The target is the hydrogenase maturation nickel metallochaperone HypA from Chloroflexota, possibly a single domain of it.

Target sequence: MLDGNAIAGILYDLFSVEMTLAPVECAACGSISAVGRLLAFVESPGYVIRCPDCQGIIMRLAVTPGEIYLDVRGASYLCIPRKDQA

Starting nanobody, numbered sequentially rather than by an antibody scheme: QVQLQESGGGLVQAGGSLTLSCAVSGLTSIINAVGWFRQAPGKEREFVAAIRWRTGRTYYTDSVKGRFTISRDNAKNTVFLQMNSLKPEDTAVYYCAAALEGETRSLMSEGAYAYWGQGTQVTVSS

Computed backbone of the complex, before any changes:
Amino acid sequence: MLDGNAIAGILYDLFSVEMTLAPVECAACGSISAVGRLLAFVESPGYVIRCPDCQGIIMRLAVTPGEIYLDVRGASYLCIPRKDQA
Amino acid sequence: QVQLQESGGGLVQAGGSLTLSCAVSGLTSIINAVGWFRQAPGKEREFVAAIRWRTGRTYYTDSVKGRFTISRDNAKNTVFLQMNSLKPEDTAVYYCAAALEGETRSLMSEGAYAYWGQGTQVTVSS
Repeated sequence: MLDGNAIAGILYDLFSVEMTLAPVECAACGSISAVGRLLAFVESPGYVIRCPDCQGIIMRLAVTPGEIYLDVRGASYLCIPRKDQA
Repeated sequence: QVQLQESGGGLVQAGGSLTLSCAVSGLTSIINAVGWFRQAPGKEREFVAAIRWRTGRTYYTDSVKGRFTISRDNAKNTVFLQMNSLKPEDTAVYYCAAALEGETRSLMSEGAYAYWGQGTQVTVSS
């Protein structure tokens, strides 16, 4: 079983900032966890990311040669750090 | 330093509707979420619904989805539970509870809540 660090590179490709410390709120139960503490399961061609409290799906990712599919319906929000300006 | 008072309980026929209120007083600036729990005779208290204070996000147990709506009156520190299509299985004492800033546990967990009301009885007759 992996944690959310397994998707850190994919999230960096999408958002251009480090996401593993960003908080996420589970839409099913309201638990708040850093992305890096979420549960990650390999489901080719990507990952299913689950809440550590209720095991509900927070995110799904699929990586194909042409696209990255990101389903975030299981997150109440994503907290995306802003890039440094200086 | 936070007080919670439920009201609006009573007797209602199956298929009917009832609105519960939870008046929140005291140091309300530290509240992160308000939830409703219920306890039927001989059963453990169970989660019903919760609302995140700052964002208004709502959470429901499966058995009440589509029938119950939790809401907050921003001008008054009052949280409502609108209960529609009531069933005899909804009969219980209903409690409201408050989770404080800094709480990260699931809002469905009793352990996330620091302050509790006294409860109001809801009885659904067939």

All structures and effects on binding described here are computed, not measured.

Round 1 puts phenylalanine in place of Thr55, in the binder's CDR2, and is favored by the calculation. The threonine makes no steady contact, whereas the phenylalanine rests against the target's Tyr77. The larger ring probably bridges a gap and covers part of that aromatic side chain. This design becomes the current lead.

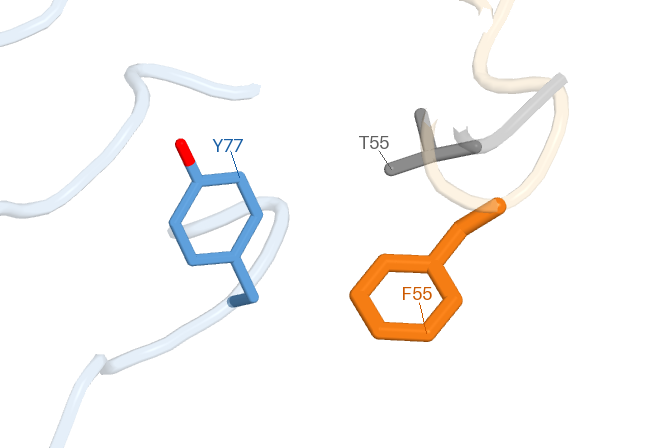
Phenylalanine in place of Thr55 beside target Tyr77, with the old side chain gray, the new one orange and target residues blue. The close-ups each come from a single predicted structure, whose polar contacts are dashed; the description keeps to bonds found in a majority of the models.

Round 2 tries leucine in place of Trp53, phenylalanine in place of Arg54 and asparagine in place of Phe55 in CDR2, with glutamate in place of Leu100 in CDR3. The calculation strongly disfavors the set. Binder positions 53 and 100 have no steady contact before or after, and Phe54 meets target Tyr77 as the arginine does. Asn55 only grazes target Glu25, Ser76 and Tyr77, while binder Thr104 gains a backbone hydrogen bond to target Ser31. Losing the ring at 55 may contribute, but the replacements cannot be separated.

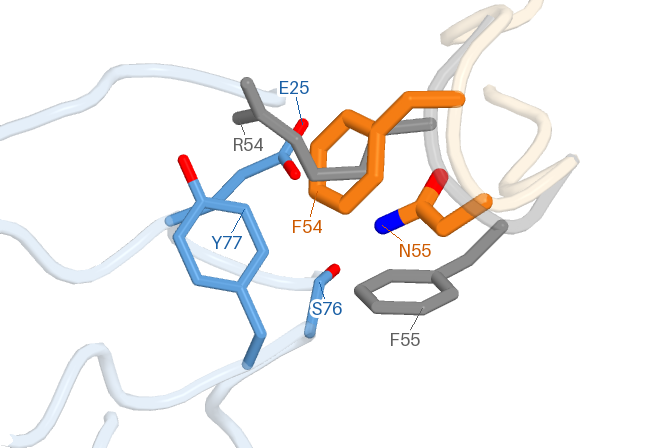
Asparagine in place of Phe55 and phenylalanine in place of Arg54, with target Glu25, Ser76 and Tyr77.

In round 3, histidine in place of Arg54 is heavily disfavored. The arginine lies against target Tyr77, but the variant cannot be placed on the target with confidence. There are thus no new contacts to explain the result, and the current lead stays.

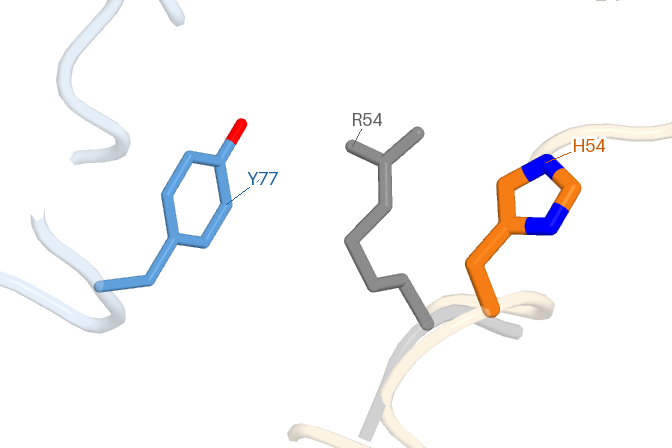
Histidine in place of Arg54, with target Tyr77.

Round 4 combines aspartate in place of the binder's Asn32 in CDR1, leucine in place of Arg54, glycine in place of Arg105 and leucine in place of Met108, the latter two in CDR3. It is disfavored by the calculation. The leucines keep their predecessors' contacts, 54 with target Tyr77 and 108 with target Cys29, and binder positions 32 and 105 still touch little or nothing. Elsewhere, binder Arg52 gains contact with target Ile32, but Thr104 loses its backbone hydrogen bond to that residue. Weaker pairing with the target's strand is a plausible cost, though it cannot be traced to one replacement.

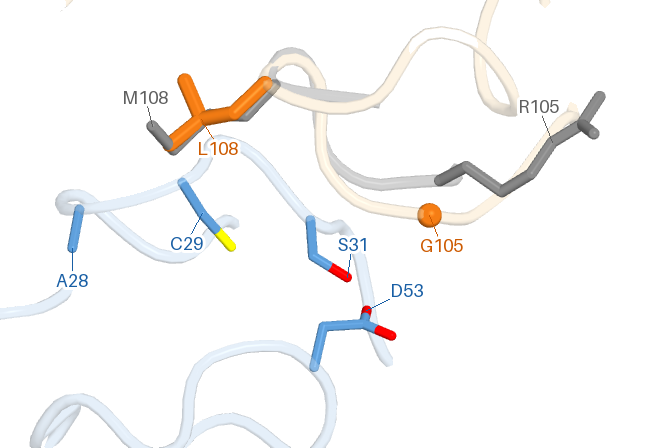
Leucine in place of Met108 and glycine in place of Arg105, with target Ala28, Cys29, Ser31 and Asp53.

Serine in place of Leu107, in CDR3, makes up round 5 and is strongly disfavored. The leucine pairs backbone to backbone with target Cys29 and sits against Gly30. Serine keeps the pairing and adds a hydrogen bond to the Cys29 backbone, and binder Tyr59 gains one to the backbone of target Cys26, but the Gly30 contact goes. Leucine's nonpolar fit over the exposed backbone of a glycine appears to be worth more than the added polar bonds.

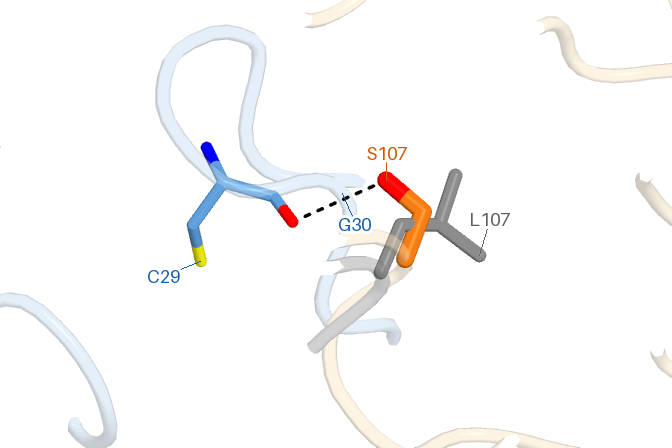
Serine in place of Leu107, with target Cys29 and Gly30.

Round 6 brings lysine in place of Arg52, in CDR2, and asparagine in place of Thr104, and the calculation disfavors them by a wide margin. In the current lead, Arg52 forms a salt bridge with target Glu25 and a hydrogen bond to the Gly30 backbone, while Thr104 pairs with and leans on target Ile32. The variant has no reliable placement. Lysine keeps the charge but lacks arginine's broad, forked tip, so it may not reach both partners, although Asn104 could also be responsible.

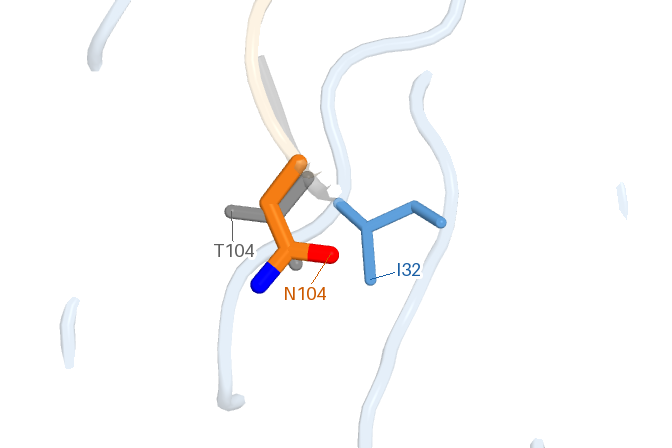
Asparagine in place of Thr104, with target Ile32.

For round 7, valine in place of Tyr59, in CDR2, is sharply disfavored. The tyrosine hydrogen bonds to target Glu25 and Ser76 and lies along the loop from Ala27 to Gly30. No dependable complex emerges with valine, which has neither the hydroxyl nor the reach. This site probably needs the tyrosine's combination of a flat surface and a polar tip.

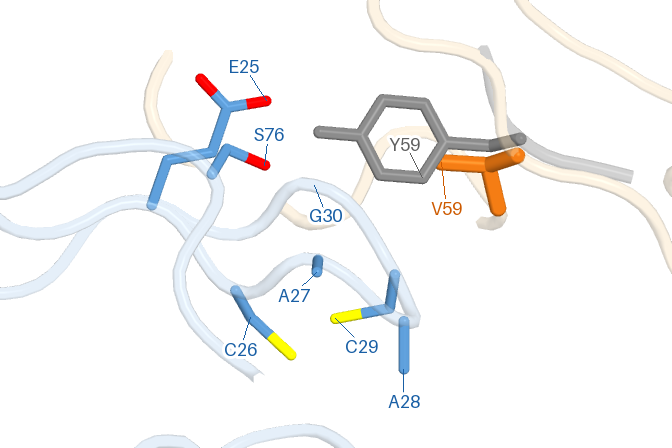
Valine in place of Tyr59, with target Glu25 through Gly30 and Ser76.

Round 8 pairs lysine in place of Arg57, in CDR2, with tyrosine in place of Glu103, in CDR3, and the calculation favors it. Glu103 only brushes target Ile32, whereas Tyr103 spreads over Pro23, Ile32, Ser33 and Ala34 and hydrogen bonds to the Leu21 backbone. That largely nonpolar patch should suit a ring better than a carboxylate. Position 57 shifts from target Ser76 to Ala27, which binder Tyr59 releases. Binder Arg52 also gains contact with target Ile32, and Ser106 with target Asp53, including a backbone hydrogen bond. The tyrosine looks the likelier contributor, but this round cannot divide the credit. Both replacements join the current lead.

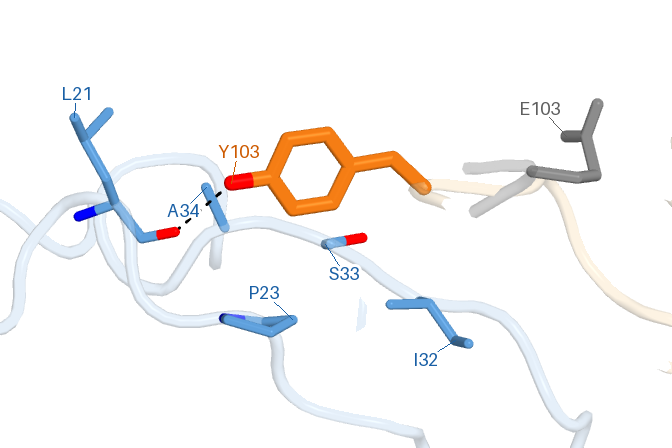
Tyrosine in place of Glu103, with the old binder laid onto the new pose, beside target Leu21, Pro23, Ile32, Ser33 and Ala34.

Round 9 rewrites a stretch of CDR3 with methionine in place of Thr104, tyrosine in place of Arg105, threonine in place of Ser106 and proline in place of Leu107. It is heavily disfavored by the calculation. The original stretch hydrogen bonds to target Ile32, Cys29 and Asp53, and the new one cannot be confidently positioned. Proline has no backbone amide hydrogen and restricts the chain, so it could disturb the pairing with Cys29, but it is not tested alone.

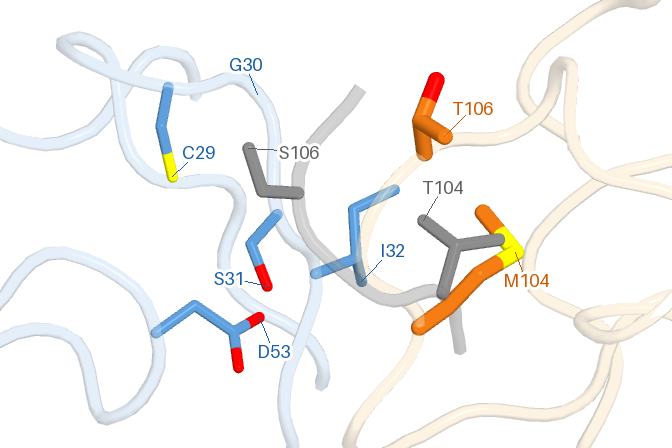
Methionine in place of Thr104 and threonine in place of Ser106, with target Cys29 through Ile32 and Asp53.

In round 10, the calculation strongly disfavors lysine in place of Glu101 together with glycine in place of Thr104, both in CDR3. Glu101 has no steady target contact, and Thr104 holds target Ile32 through backbone atoms that glycine also has. The variant's placement is uncertain, and the old contacts do not say why.

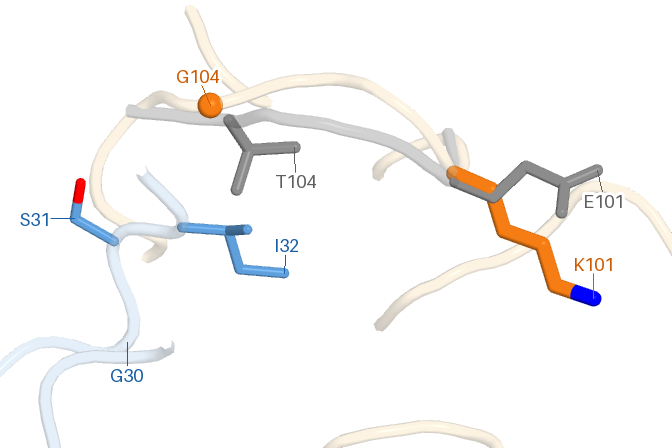
Glycine in place of Thr104 and lysine in place of Glu101, with target Gly30, Ser31 and Ile32.

Round 11 introduces arginine in place of the binder's Asn32, threonine in place of Tyr59, lysine in place of Arg105 and leucine in place of Ser106. This combination is sharply disfavored. Asn32 and Arg105 are at the fringe of the interface, but Tyr59 is central, and Ser106 sits against target Cys29 and Asp53 and hydrogen bonds to both. No trustworthy complex results. Shortening 59 echoes round 7, and leucine may be too bulky and nonpolar for the serine's site.

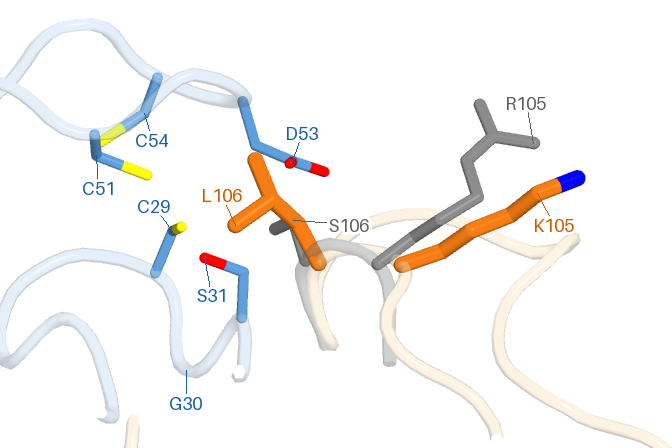
Leucine in place of Ser106 and lysine in place of Arg105, with the variant laid onto the earlier design's pose, near target Cys29, Gly30, Ser31, Cys51, Asp53 and Cys54.

Round 12 uses glycine in place of Thr104 and serine in place of Gly111, also in CDR3, and is disfavored by a large margin. Gly111 has no steady contact, and the variant is modelled too uncertainly to tell whether 104 still pairs with target Ile32. A change in loop shape is possible, but the contacts leave the cause open.

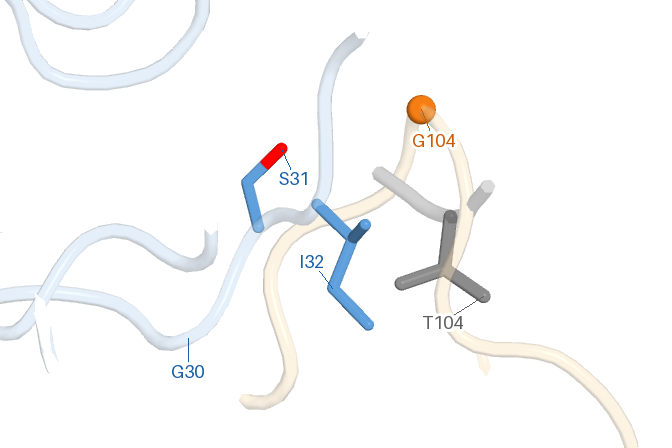
Glycine in place of Thr104, with target Gly30, Ser31 and Ile32.

Aspartate in place of Tyr59, glutamate in place of Gly102, asparagine in place of Arg105 and isoleucine in place of Leu107 form round 13, which the calculation strongly disfavors. Gly102 and Arg105 only skim the target, while Tyr59 and Leu107 both hold its Cys29 and Gly30. The variant finds no convincing position. Aspartate removes the ring and could bring a negative charge near target Glu25, though the other replacements may share responsibility.

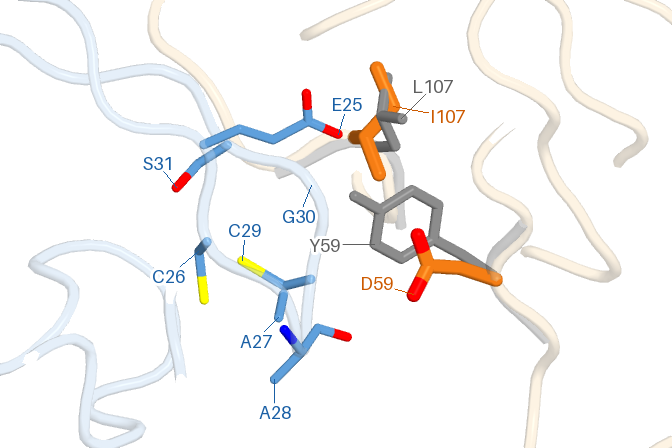
Aspartate in place of Tyr59 and isoleucine in place of Leu107, with the variant laid onto the earlier design's pose, along target Glu25 through Ser31.

Round 14, with leucine in place of Arg54 and lysine in place of Glu101, is heavily disfavored. No reliable complex shows what becomes of the contact between 54 and target Tyr77, although leucine keeps it in round 4. Lys101 is shared with round 10, which hints that reversing this charge unsettles the binder, without isolating the effect.

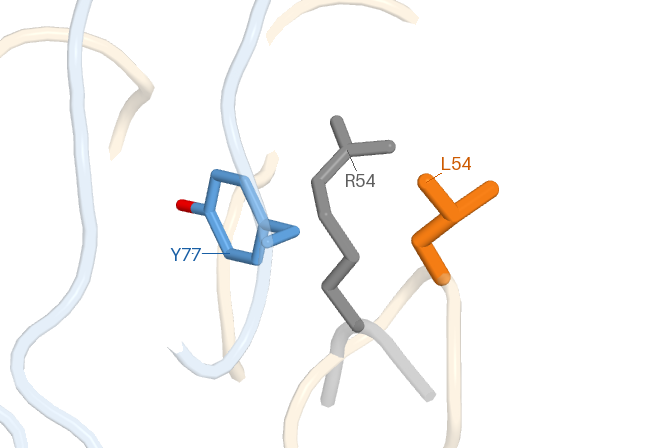
Leucine in place of Arg54, with target Tyr77.

In round 15, arginine in place of Tyr103 is disfavored by the calculation. The arginine makes no steady contact, giving up both the hydrogen bond to target Leu21 and the patch around Pro23 and Ile32. Binder Ser106 also stops resting on target Asp53, while Tyr59 regains target Ala27. This lone replacement supports the inference that the tyrosine matters in its own right, and that a long charged chain is a poor substitute.

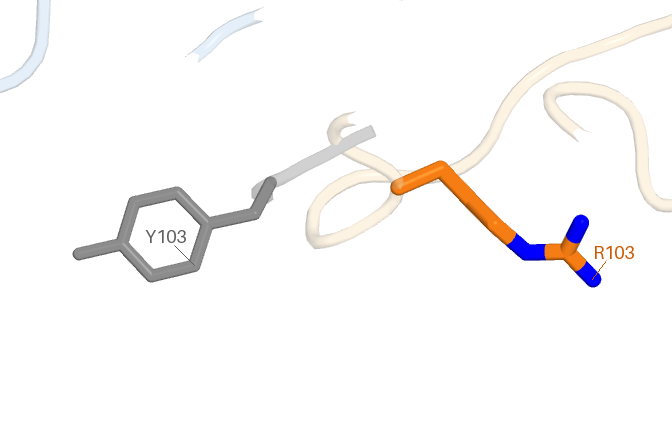
Arginine in place of Tyr103, with the old binder laid onto the new pose and no target residue near enough to draw.

Round 16 combines leucine in place of Arg54, aspartate in place of Gly56 in CDR2, glycine in place of Thr104 and lysine in place of Met108. The calculation favors it, and all four enter the current lead. Leu54 still meets target Tyr77, Gly104 keeps the backbone pairing with target Ile32, Lys108 still lies on target Cys29, and position 56 remains without steady contact. These unchanged contacts do not explain the gain. Leu54 and Gly104 both appear in disfavored rounds, so their effects may depend on what accompanies them.

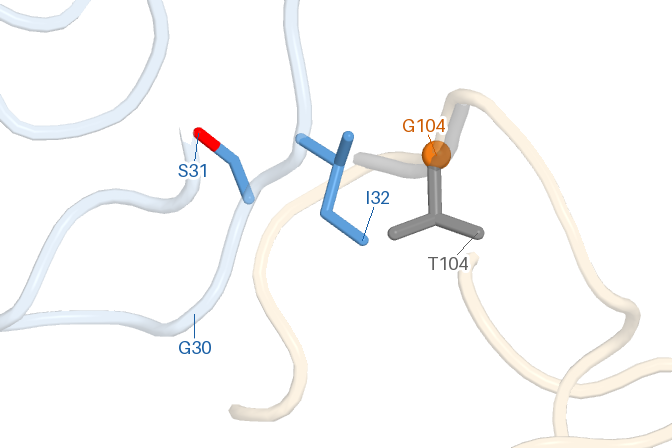
Glycine in place of Thr104, with target Gly30, Ser31 and Ile32.

Round 17 places serine in place of Gly102 and is strongly disfavored. The glycine just grazes target Ile32, and the serine has no steady contact. Binder Ser106 no longer rests on target Asp53, while Tyr59 picks up a hydrogen bond to target Ser76. Such small shifts hardly account for the size of the drop. Glycine may allow a bend in CDR3 that other residues resist, which would also fit round 13.

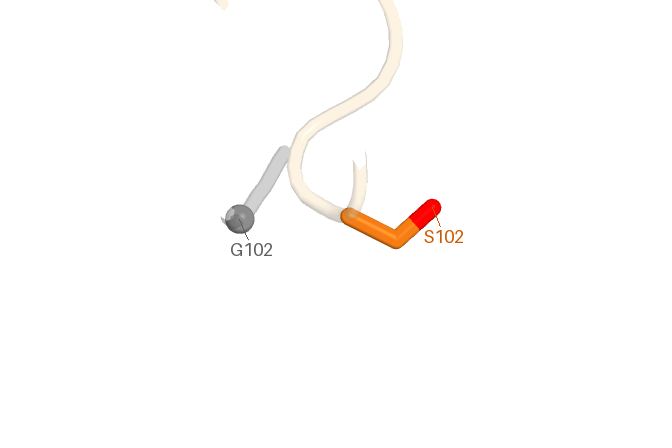
Serine in place of Gly102, with the old binder laid onto the new pose and no target residue near enough to draw.

In round 18, isoleucine in place of the binder's Asn32 and isoleucine in place of Tyr103 are sharply disfavored by the calculation. Asn32 makes only glancing contact with target Ile32, whereas Tyr103 covers the neighboring patch, and the variant cannot be placed reliably. Isoleucine is nonpolar but lacks the flat ring and the hydroxyl that could reach target Leu21. That is a likely cost, though the CDR1 replacement may add to it.

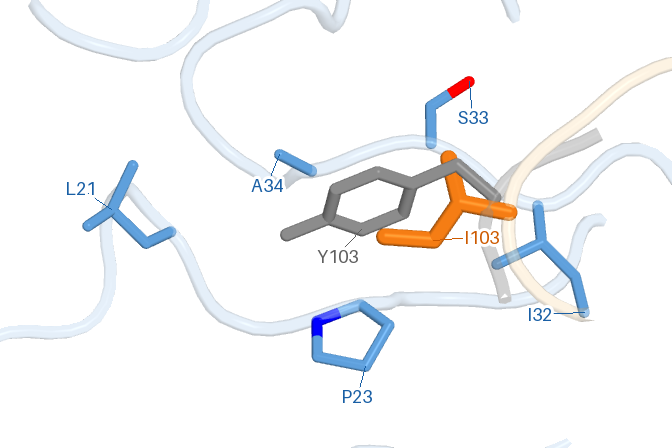
Isoleucine in place of Tyr103, with target Leu21, Pro23, Ile32, Ser33 and Ala34.

The best design overall comes from round 16 and carries Leu54, Phe55, Asp56, Lys57, Tyr103, Gly104 and Lys108. The calculation strongly favors it over the starting nanobody, with moderate confidence in its predicted interface.

Final sequence: QVQLQESGGGLVQAGGSLTLSCAVSGLTSIINAVGWFRQAPGKEREFVAAIRWLFDKTYYTDSVKGRFTISRDNAKNTVFLQMNSLKPEDTAVYYCAAALEGYGRSLKSEGAYAYWGQGTQVTVSS

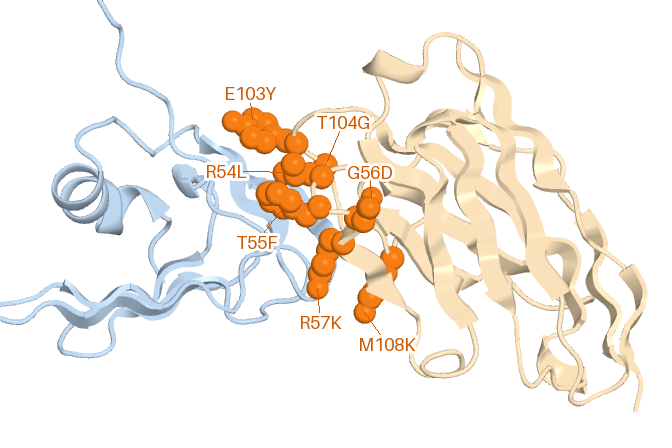
The final complex, with the target pale blue, the binder pale orange and side chains that differ from the start as orange spheres.

The predictions favor a binder that grips the target's strand, loop and strand from Pro23 to Ala34. From CDR2, they favor arginine at 52 to pair with target Glu25 and the Gly30 backbone, and tyrosine at 59 to bond with Glu25 and cover the loop. From CDR3, they favor tyrosine at 103 on the patch around target Pro23 and Ile32, a small polar serine at 106 between Cys29 and Asp53, and leucine at 107 over Gly30. The backbone at 104 and 107 should stay paired with target Ile32 and Cys29, and glycine at 102 is worth keeping despite its slight contact. The evidence for Arg52 and Ser106 rests on contacts and combined replacements only.

The edges appear more tolerant. Leucine or arginine at 54 can meet target Tyr77, lysine or methionine at 108 can lie on Cys29, and Lys57 reaches Ala27. Phenylalanine at 55 is favored on its own, although its Tyr77 contact is not among those of the final model. The predictions argue against shortening Tyr59, giving up the ring at 103, serine at 102 or 107, and histidine at 54, and more tentatively against lysine at 101.